# Side-chain requirements for a minibinder against an IS200-like transposase domain

A protein surface that mixes exposed β-strands with polar loops poses a chemical problem: a binder must cover nonpolar side chains while compensating for the water it strips from neighbouring charges and backbone groups. The target here, a transposase IS200-like domain-containing protein from Sporomusaceae, offers such a site. Its strands display valines, histidines, aromatic rings and a glutamate, while its loops carry arginine, serine, threonine and glycine.

Target sequence: MKIPYIKHNHSICLLVYHFVTVTKRRKPEFEGIDLKLFKAAIANYPITIHVGEIMPDHIHLLIQAPAIFSPAYLAKLIKGCSSRAIGKDQKENWHGFSTGYFISTTGGTAVDAVKAYIENQKHED

Starting minibinder, 65 residues: MREVRYPDYVVRFERVGGRYVGRLFRSSDEPTPENPLEVVEIEVDDEDFDRNIDVYAEGIVRMAR

A model of the two together, with the target as the first chain:
């Protein structure tokens, strides 16, 4: 699967994050919830969930978003929209997310390749 | 310092100010501050961290696998 770049005025971005968040007090309240619920919850935003893995008490999401969305804003947005959608579906059986989350870009393992590319650009100038 | 070990990786967490810094190492390497494979900052309070350290470590390890 190839993730497309996002074009925005004077920029072209490929910003992909691994996002992880946890249910409040590790309650197993994701049981029976499908990834489609999370995708629908954020459908009005220019955010794409490419892949997701749902455990009973936490989720892993591969997300793509525009550069104007900070990682902290993405986390707040995804948790907020998802919490509302889950609450509508599960009613009193949903107690929310824990306050914490993990978010990181996915580019760390390619650092040596990027260094080599940058060095090549110097010789072409 | 807190540590979570996997067969292939080790994740070490250190509290720095009001945040946690996670460092990823290969389990075959001698971990030093100068040679982590990844460095990740996690913005969580102590209660959340203590409860969910396994989830955060898993997130870091999955970046490498």
């Amino acid at each position: 699967m190839k993730i497309p770049y996002i074009k925005h005025n004077h920029s072209i971005c490929l910003l992909v994050y691994h996002f992880v968040t946890v249910t409040k007090r590790r309650k197993p309240e994701f049981e029976g919830i499908d990834l489609k619920l999370f995708k629908a919850a954020i459908a009005n935003y220019p955010i794409t969930i490419h892949v997701g893995e749902i455990m009973p008490d936490h989720i892993h999401l591969l997300i793509q978003a525009p550069a104007i969305f900070s990682p902290a804003y993405l986390a707040k947005l995804i948790k907020g929209c998802s919490s509302r959608a889950i609450g509508k579906d599960q009613k009193e059986n949903w107690h929310g997310f824990s306050t914490g989350y993990f978010i990181s870009t996915t580019g760390g393992t390619a650092v040596d390749a990027v260094k080599a590319y940058i060095e090549n650009q110097k010789h072409e100038d | 310092m807190r540590e979570v070990r996997y067969p292939d990786y080790v994740v070490r967490f250190e509290r720095v100010g009001g945040r946690y810094v996670g460092r990823l190492f290969r389990s075959s390497d001698e971990p030093t501050p100068e040679n982590p494979l990844e460095v990740v900052e996690i913005e969580v309070d102590d209660e959340d961290f203590d409860r969910n350290i396994d989830v955060y470590a898993e997130g870091i390890v999955r970046m490498a696998r």

All structures and binding effects described here are computed, and none has been tested by experiment.

The starting binder meets the site mainly through its helix and fourth strand. Binder residues V40, I42, Y56, I60 and M63 gather around target F102, while binder D54 and R62 form salt bridges with target R26 and E53, respectively. Each mutant is made from and compared with the best design so far, called the parent. Residues belong to the binder unless assigned to the target.

## 1. R12Q, V16R, R23F and N52D

Together, R12Q, V16R, R23F and N52D are predicted to be beneficial. The first three lie on the second and third strands and make no persistent target contact. In the helix, N52 rests against target V22; D52 keeps that contact, also meets target R26 and hydrogen-bonds to target S98. Elsewhere, E43 gains a backbone-to-backbone hydrogen bond with target Y101, although V44 leaves target G100.

A carboxylate plausibly suits a position beside an arginine and a hydroxyl, but its contribution is not isolated. All four mutations are carried forward.

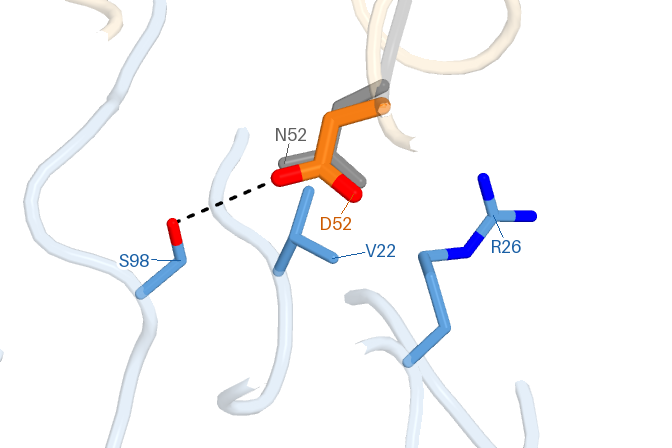
N52D beside target V22, R26 and S98, with the old side chain in gray, the new one in orange and target residues in blue. Only one of the repeated predictions is pictured each time, with dashes for its possible hydrogen bonds; only those that persist from model to model count as bonds in the text.

## 2. V55E

V55E is predicted to be strongly deleterious. In the parent, this helical valine lies against target V22 and H58, whereas the mutant cannot be placed reliably on the target. A likely cause is the cost of burying a charge against a partly nonpolar surface. The parent keeps V55.

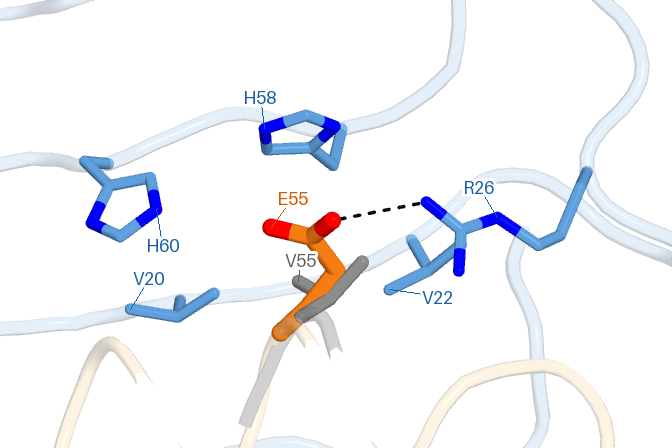
V55E with target V20, V22, R26, H58 and H60.

## 3. V40G

With V40G, predicted binding is essentially unchanged. The valine, on the fourth strand, packs against target F102, while glycine only grazes target F102, I103 and S104. The backbones of neighbouring V39 and E41 gain hydrogen bonds to target S104 and I103, respectively, but Y56 loses its bonds to the target backbone. Closer strand pairing may offset the losses. The mutation is not retained.

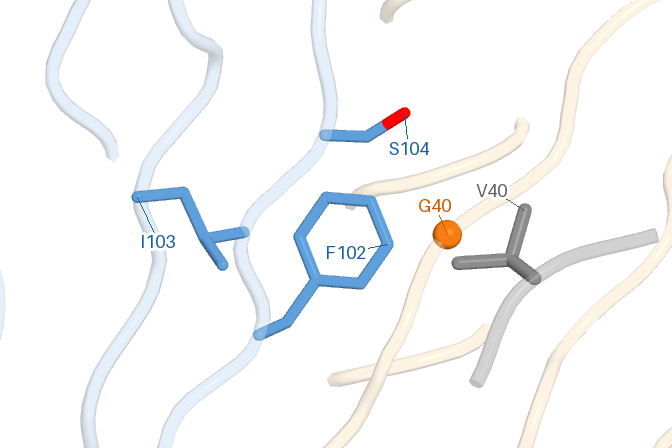
V40G next to target F102, I103 and S104.

## 4. V55A

V55A is predicted to be neutral. Alanine still touches target H58 but no longer reaches target V22, and other helix residues pick up contacts, including a hydrogen bond from E58 to target H58. Read alongside V55E, this suggests that the position tolerates a smaller nonpolar group much more readily than a carboxylate. The parent stays as it is.

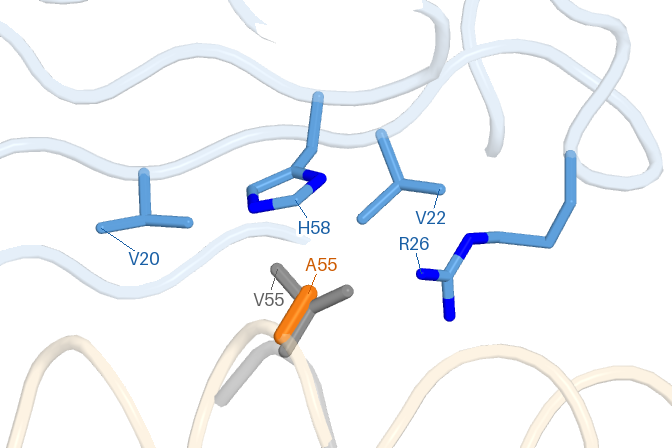
V55A with target V20, V22, R26 and H58.

## 5. D48E

The modelled interface improves with D48E. In the parent, this helical aspartate hydrogen-bonds only to target S98. Glutamate keeps that bond and also bonds to the side chain of target T99 and the backbone of target T99 and G100. Nearby, D52 gains a salt bridge with target R26, while D45 loses its bond to target T99.

Since the charge is the same, the benefit probably comes from reach, with the extra methylene letting the carboxylate settle against the loop. E48 joins the parent.

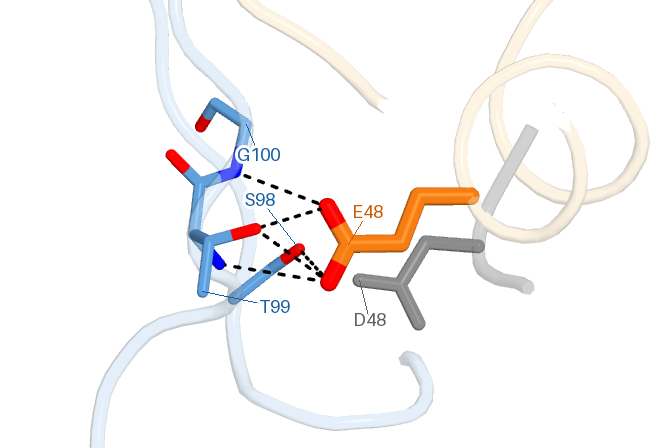
D48E beside target S98, T99 and G100.

## 6. E43Q

The E43Q mutant is expected to be a stronger binder. At this position on the fourth strand, both residues lie against target Y101 and share a backbone hydrogen bond with it, so the contacts do not explain the gain. Removing a charge from an acidic stretch of the binder may ease desolvation. Q43 is carried forward.

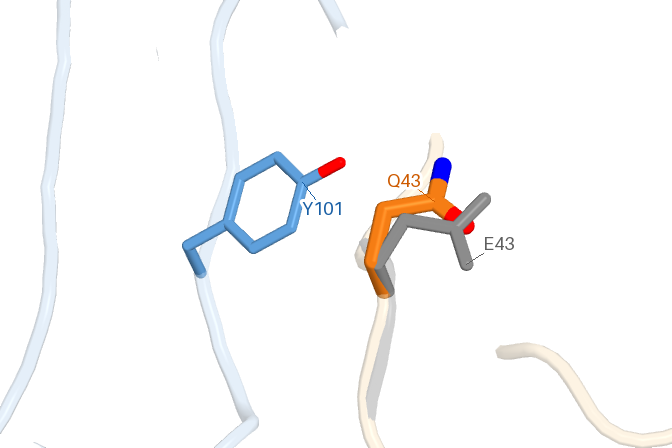
E43Q alongside target Y101.

## 7. G18D, P36A and Q43E

Combining G18D, P36A and Q43E greatly reduces predicted binding. Loop positions 18 and 36 have no lasting target contact before or after. Residue 43 loses its hold on target Y101 and only brushes target T99 and G100, while I42 and Y56 come away from target F102.

Glutamate supports the backbone pairing in earlier parents, so the reversion alone seems insufficient to explain this. Replacing glycine and proline, which often set loop geometry, may also shift the strand. None of the mutations is kept.

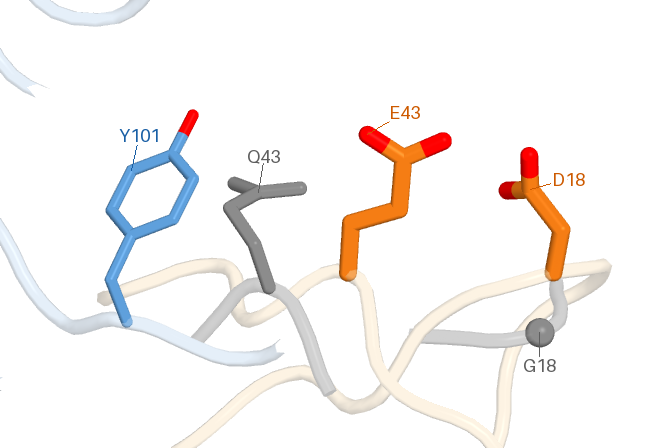
Q43E and G18D, with target Y101.

## 8. R51K

R51K is predicted to be very harmful. The helical arginine lies along target R25 and R26, and its backbone hydrogen-bonds to the latter. Lysine keeps only the backbone bond, and D52 also stops packing against target R26. Flat guanidinium groups can stack despite their like charges, so shape may matter more than charge here. R51 remains.

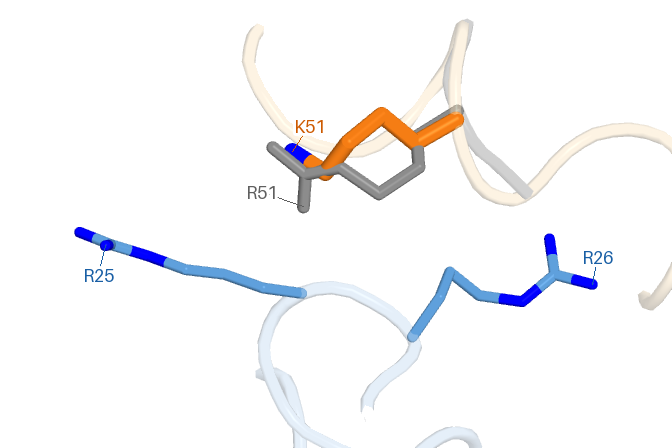
R51K beside target R25 and R26.

## 9. V55Y, Y56M and I60F

The modelled interface deteriorates sharply with V55Y, Y56M and I60F. In the parent's helix, V55 covers target V22 and H58, Y56 engages target Y101 and F102, and I60 also meets target F102. No credible bound arrangement emerges for the mutant. The new rings may overcrowd this face, and methionine lacks the tyrosine hydroxyl, but these effects cannot be separated. The set is discarded.

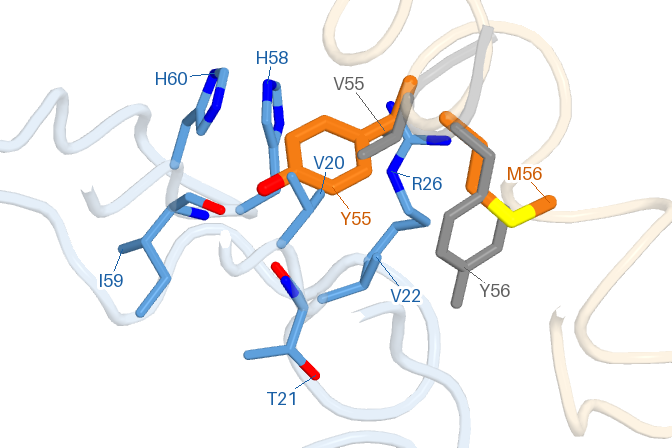
V55Y and Y56M laid onto the parent's pose, with target V20, T21, V22, R26, H58, I59 and H60.

## 10. T32R

T32R is predicted to be harmless, though it brings no clear gain. Neither residue makes sustained contact with the target from this loop, so the added charge presumably stays in solvent. The parent keeps T32.

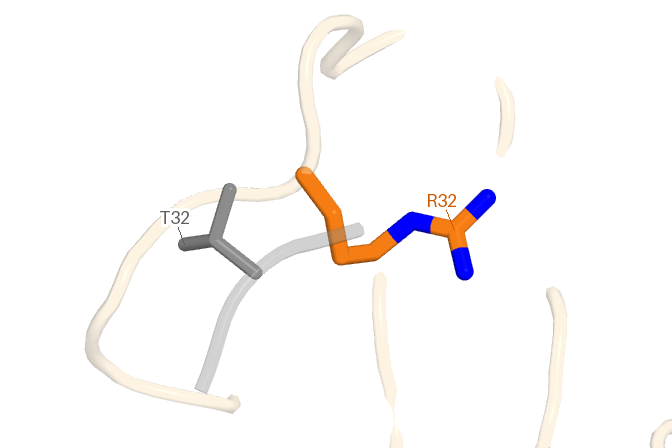
T32R, with no target residue near enough to be drawn.

## 11. L37E

L37E is expected to give a much weaker binder. The leucine, on the fourth strand, only skims target G108, and glutamate makes no stable contact. So small a difference does not account for the result. Leucine may instead help to hold the binder's own strand in place, and it is retained.

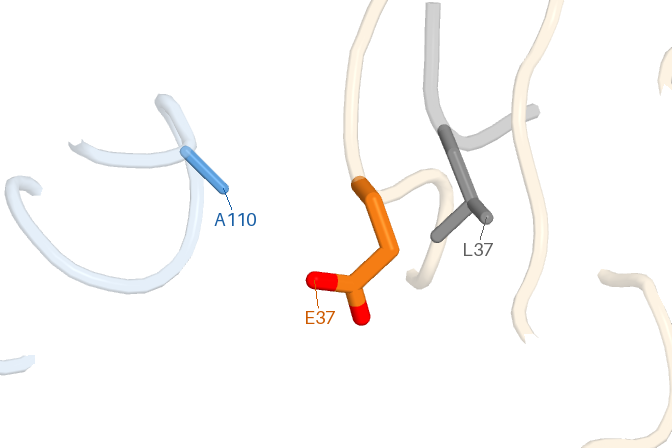
L37E with target A110.

## 12. V44N, E48K and M63H

The combination of V44N, E48K and M63H is predicted to be highly deleterious. In the parent, loop residue V44 touches target G100, E48 bonds to target T99 and G100, and helical M63 lies against target H18, F102 and S104. The mutant has no dependable bound model. Lysine cannot accept hydrogen bonds as glutamate does, and the other changes make nonpolar contacts more polar, so any of them could contribute. All are dropped.

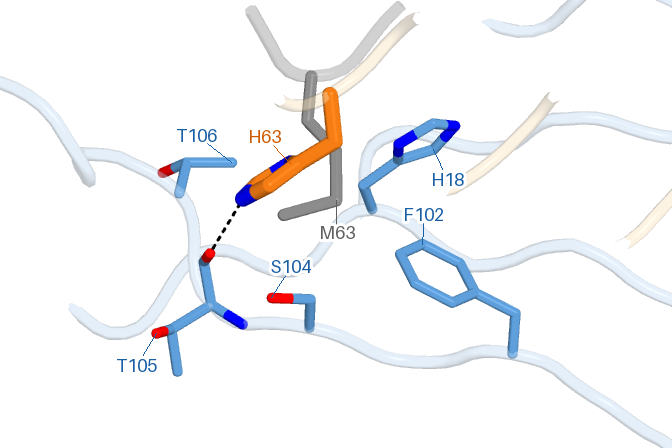
M63H among target H18, F102, S104, T105 and T106.

## 13. Y56F

Predicted binding is greatly reduced by Y56F. The ring still sits against target Y101 and F102, but the hydrogen bond to the backbone of target Y101 disappears, and I42 loses contact with target F102. Because only the hydroxyl is removed, this group appears to be an important anchor that may also hold the neighbouring packing in register. Y56 stays.

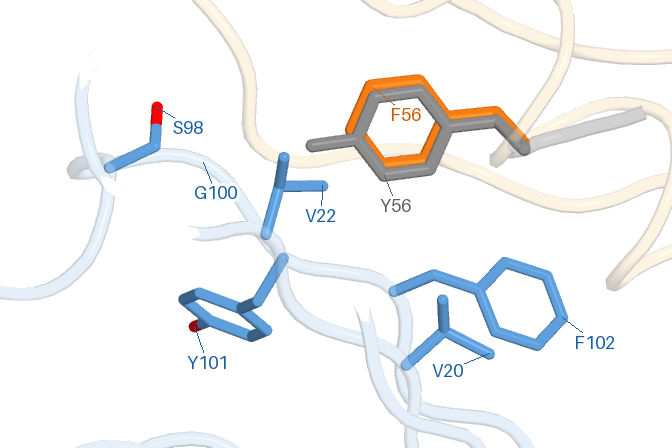
Y56F with target V20, V22, S98, G100, Y101 and F102.

## 14. Q43A, V44I, E48D and R62F

Introduced together, Q43A, V44I, E48D and R62F are predicted to be severely harmful. A43 preserves the pairing with target Y101, but I44 scarcely reaches target G100, and D48 bonds to target S98 in place of target T99 and G100. In the helix, F62 trades a salt bridge with target E53 and contact with target H60 for contact with target H18. D52 also loses its salt bridge to target R26.

The lost polar interactions offer a plausible explanation, consistent with the D48E result, although no single mutation can be blamed. The parent is unchanged.

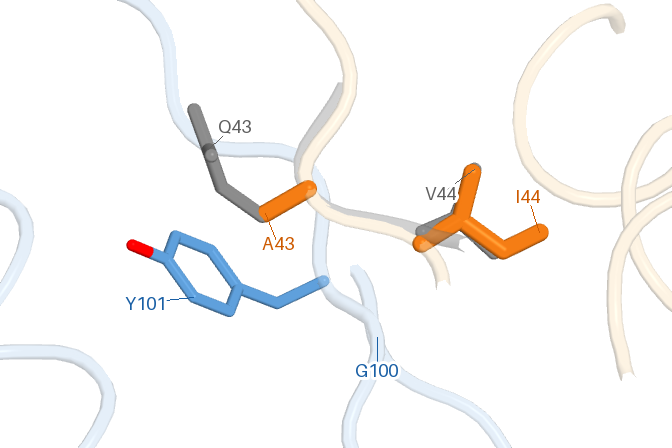
Q43A and V44I beside target G100 and Y101.

## 15. P31K, R62K and A64V

Predicted binding is improved by P31K, R62K and A64V. Positions 31, in a loop, and 64, in the helix, have no regular target contact in either form. K62 maintains the salt bridge to target E53 but gives up contact with target H60, and Y56 gains contact with target V20. These modest shifts do not reveal the source of the gain, though they suggest that either cation can serve at position 62. All three mutations are carried forward.

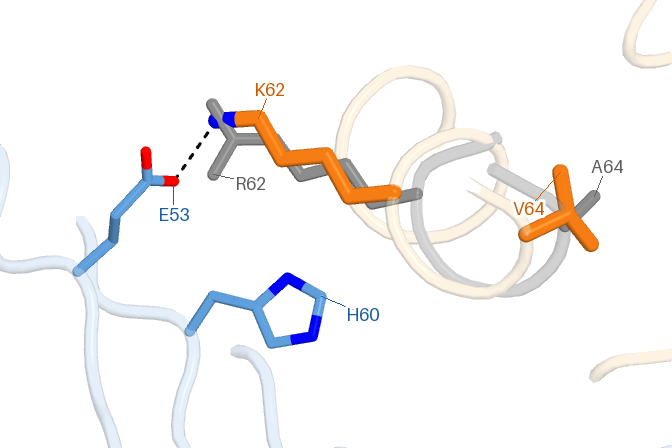
R62K and A64V, with target E53 and H60.

## 16. Q43H, R51K, D54E and K62R

The mutant carrying Q43H, R51K, D54E and K62R is expected to be a far weaker binder. H43 keeps the contacts with target Y101, and R62 pairs with target E53 while regaining target H60. K51 this time stays against target R25 and R26. However, helical E54 hardly meets target R26, and the salt bridges to that arginine from both positions 52 and 54 are lost.

Disruption around target R26 is a reasonable explanation, but D54E cannot be singled out, since R51K alone is predicted to be very harmful in an earlier parent. None of these mutations is kept.

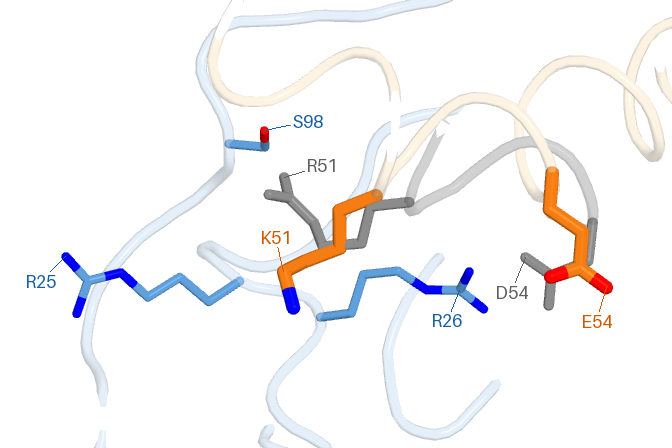
R51K and D54E with target R25, R26 and S98.

## The final design and what the target favors

The best design overall is mutant 15, which carries R12Q, V16R, R23F, P31K, E43Q, D48E, N52D, R62K and A64V. Its interface is modelled with confidence, and it is expected to be a much stronger binder than the starting design.

Final sequence: MREVRYPDYVVQFERRGGRYVGFLFRSSDEKTPENPLEVVEIQVDDEEFDRDIDVYAEGIVKMVR

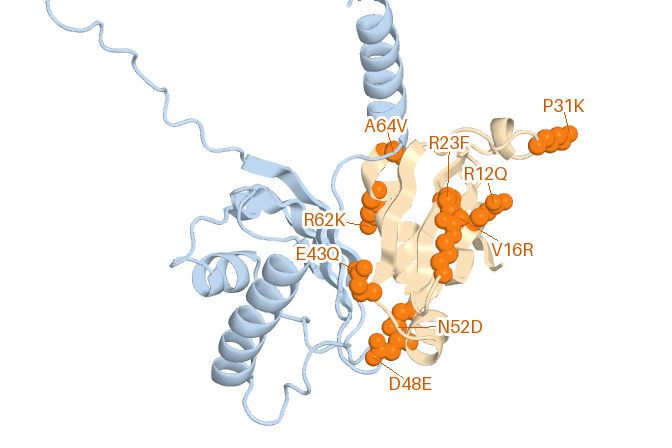
The final complex, with the target in pale blue, the binder in pale orange and side chains that differ from the start as orange spheres.

The predictions favor a largely nonpolar centre, with binder V40, I42, Y56, I60 and M63 around target F102, although V40 can give way to glycine. Position 56 calls for tyrosine, whose hydroxyl reaches the target backbone, and position 55 for a small nonpolar residue such as valine or alanine. Alongside, the fourth strand pairs with target Y101, with glutamine preferred to glutamate at position 43.

Around this centre, the models favor polar groups of suitable length and shape: glutamate at 48 for the target loop from S98 to G100, arginine at 51 against target R25 and R26, aspartates at 52 and 54 for target R26, and a cation at 62 for target E53. The preferences at 52, 54 and 62 are less certain because they rest on combined mutations. The predictions argue against placing a carboxylate at 37 or 55, removing the hydroxyl at 56, substituting lysine at 51 and, more tentatively, crowding the helix face with additional aromatic rings.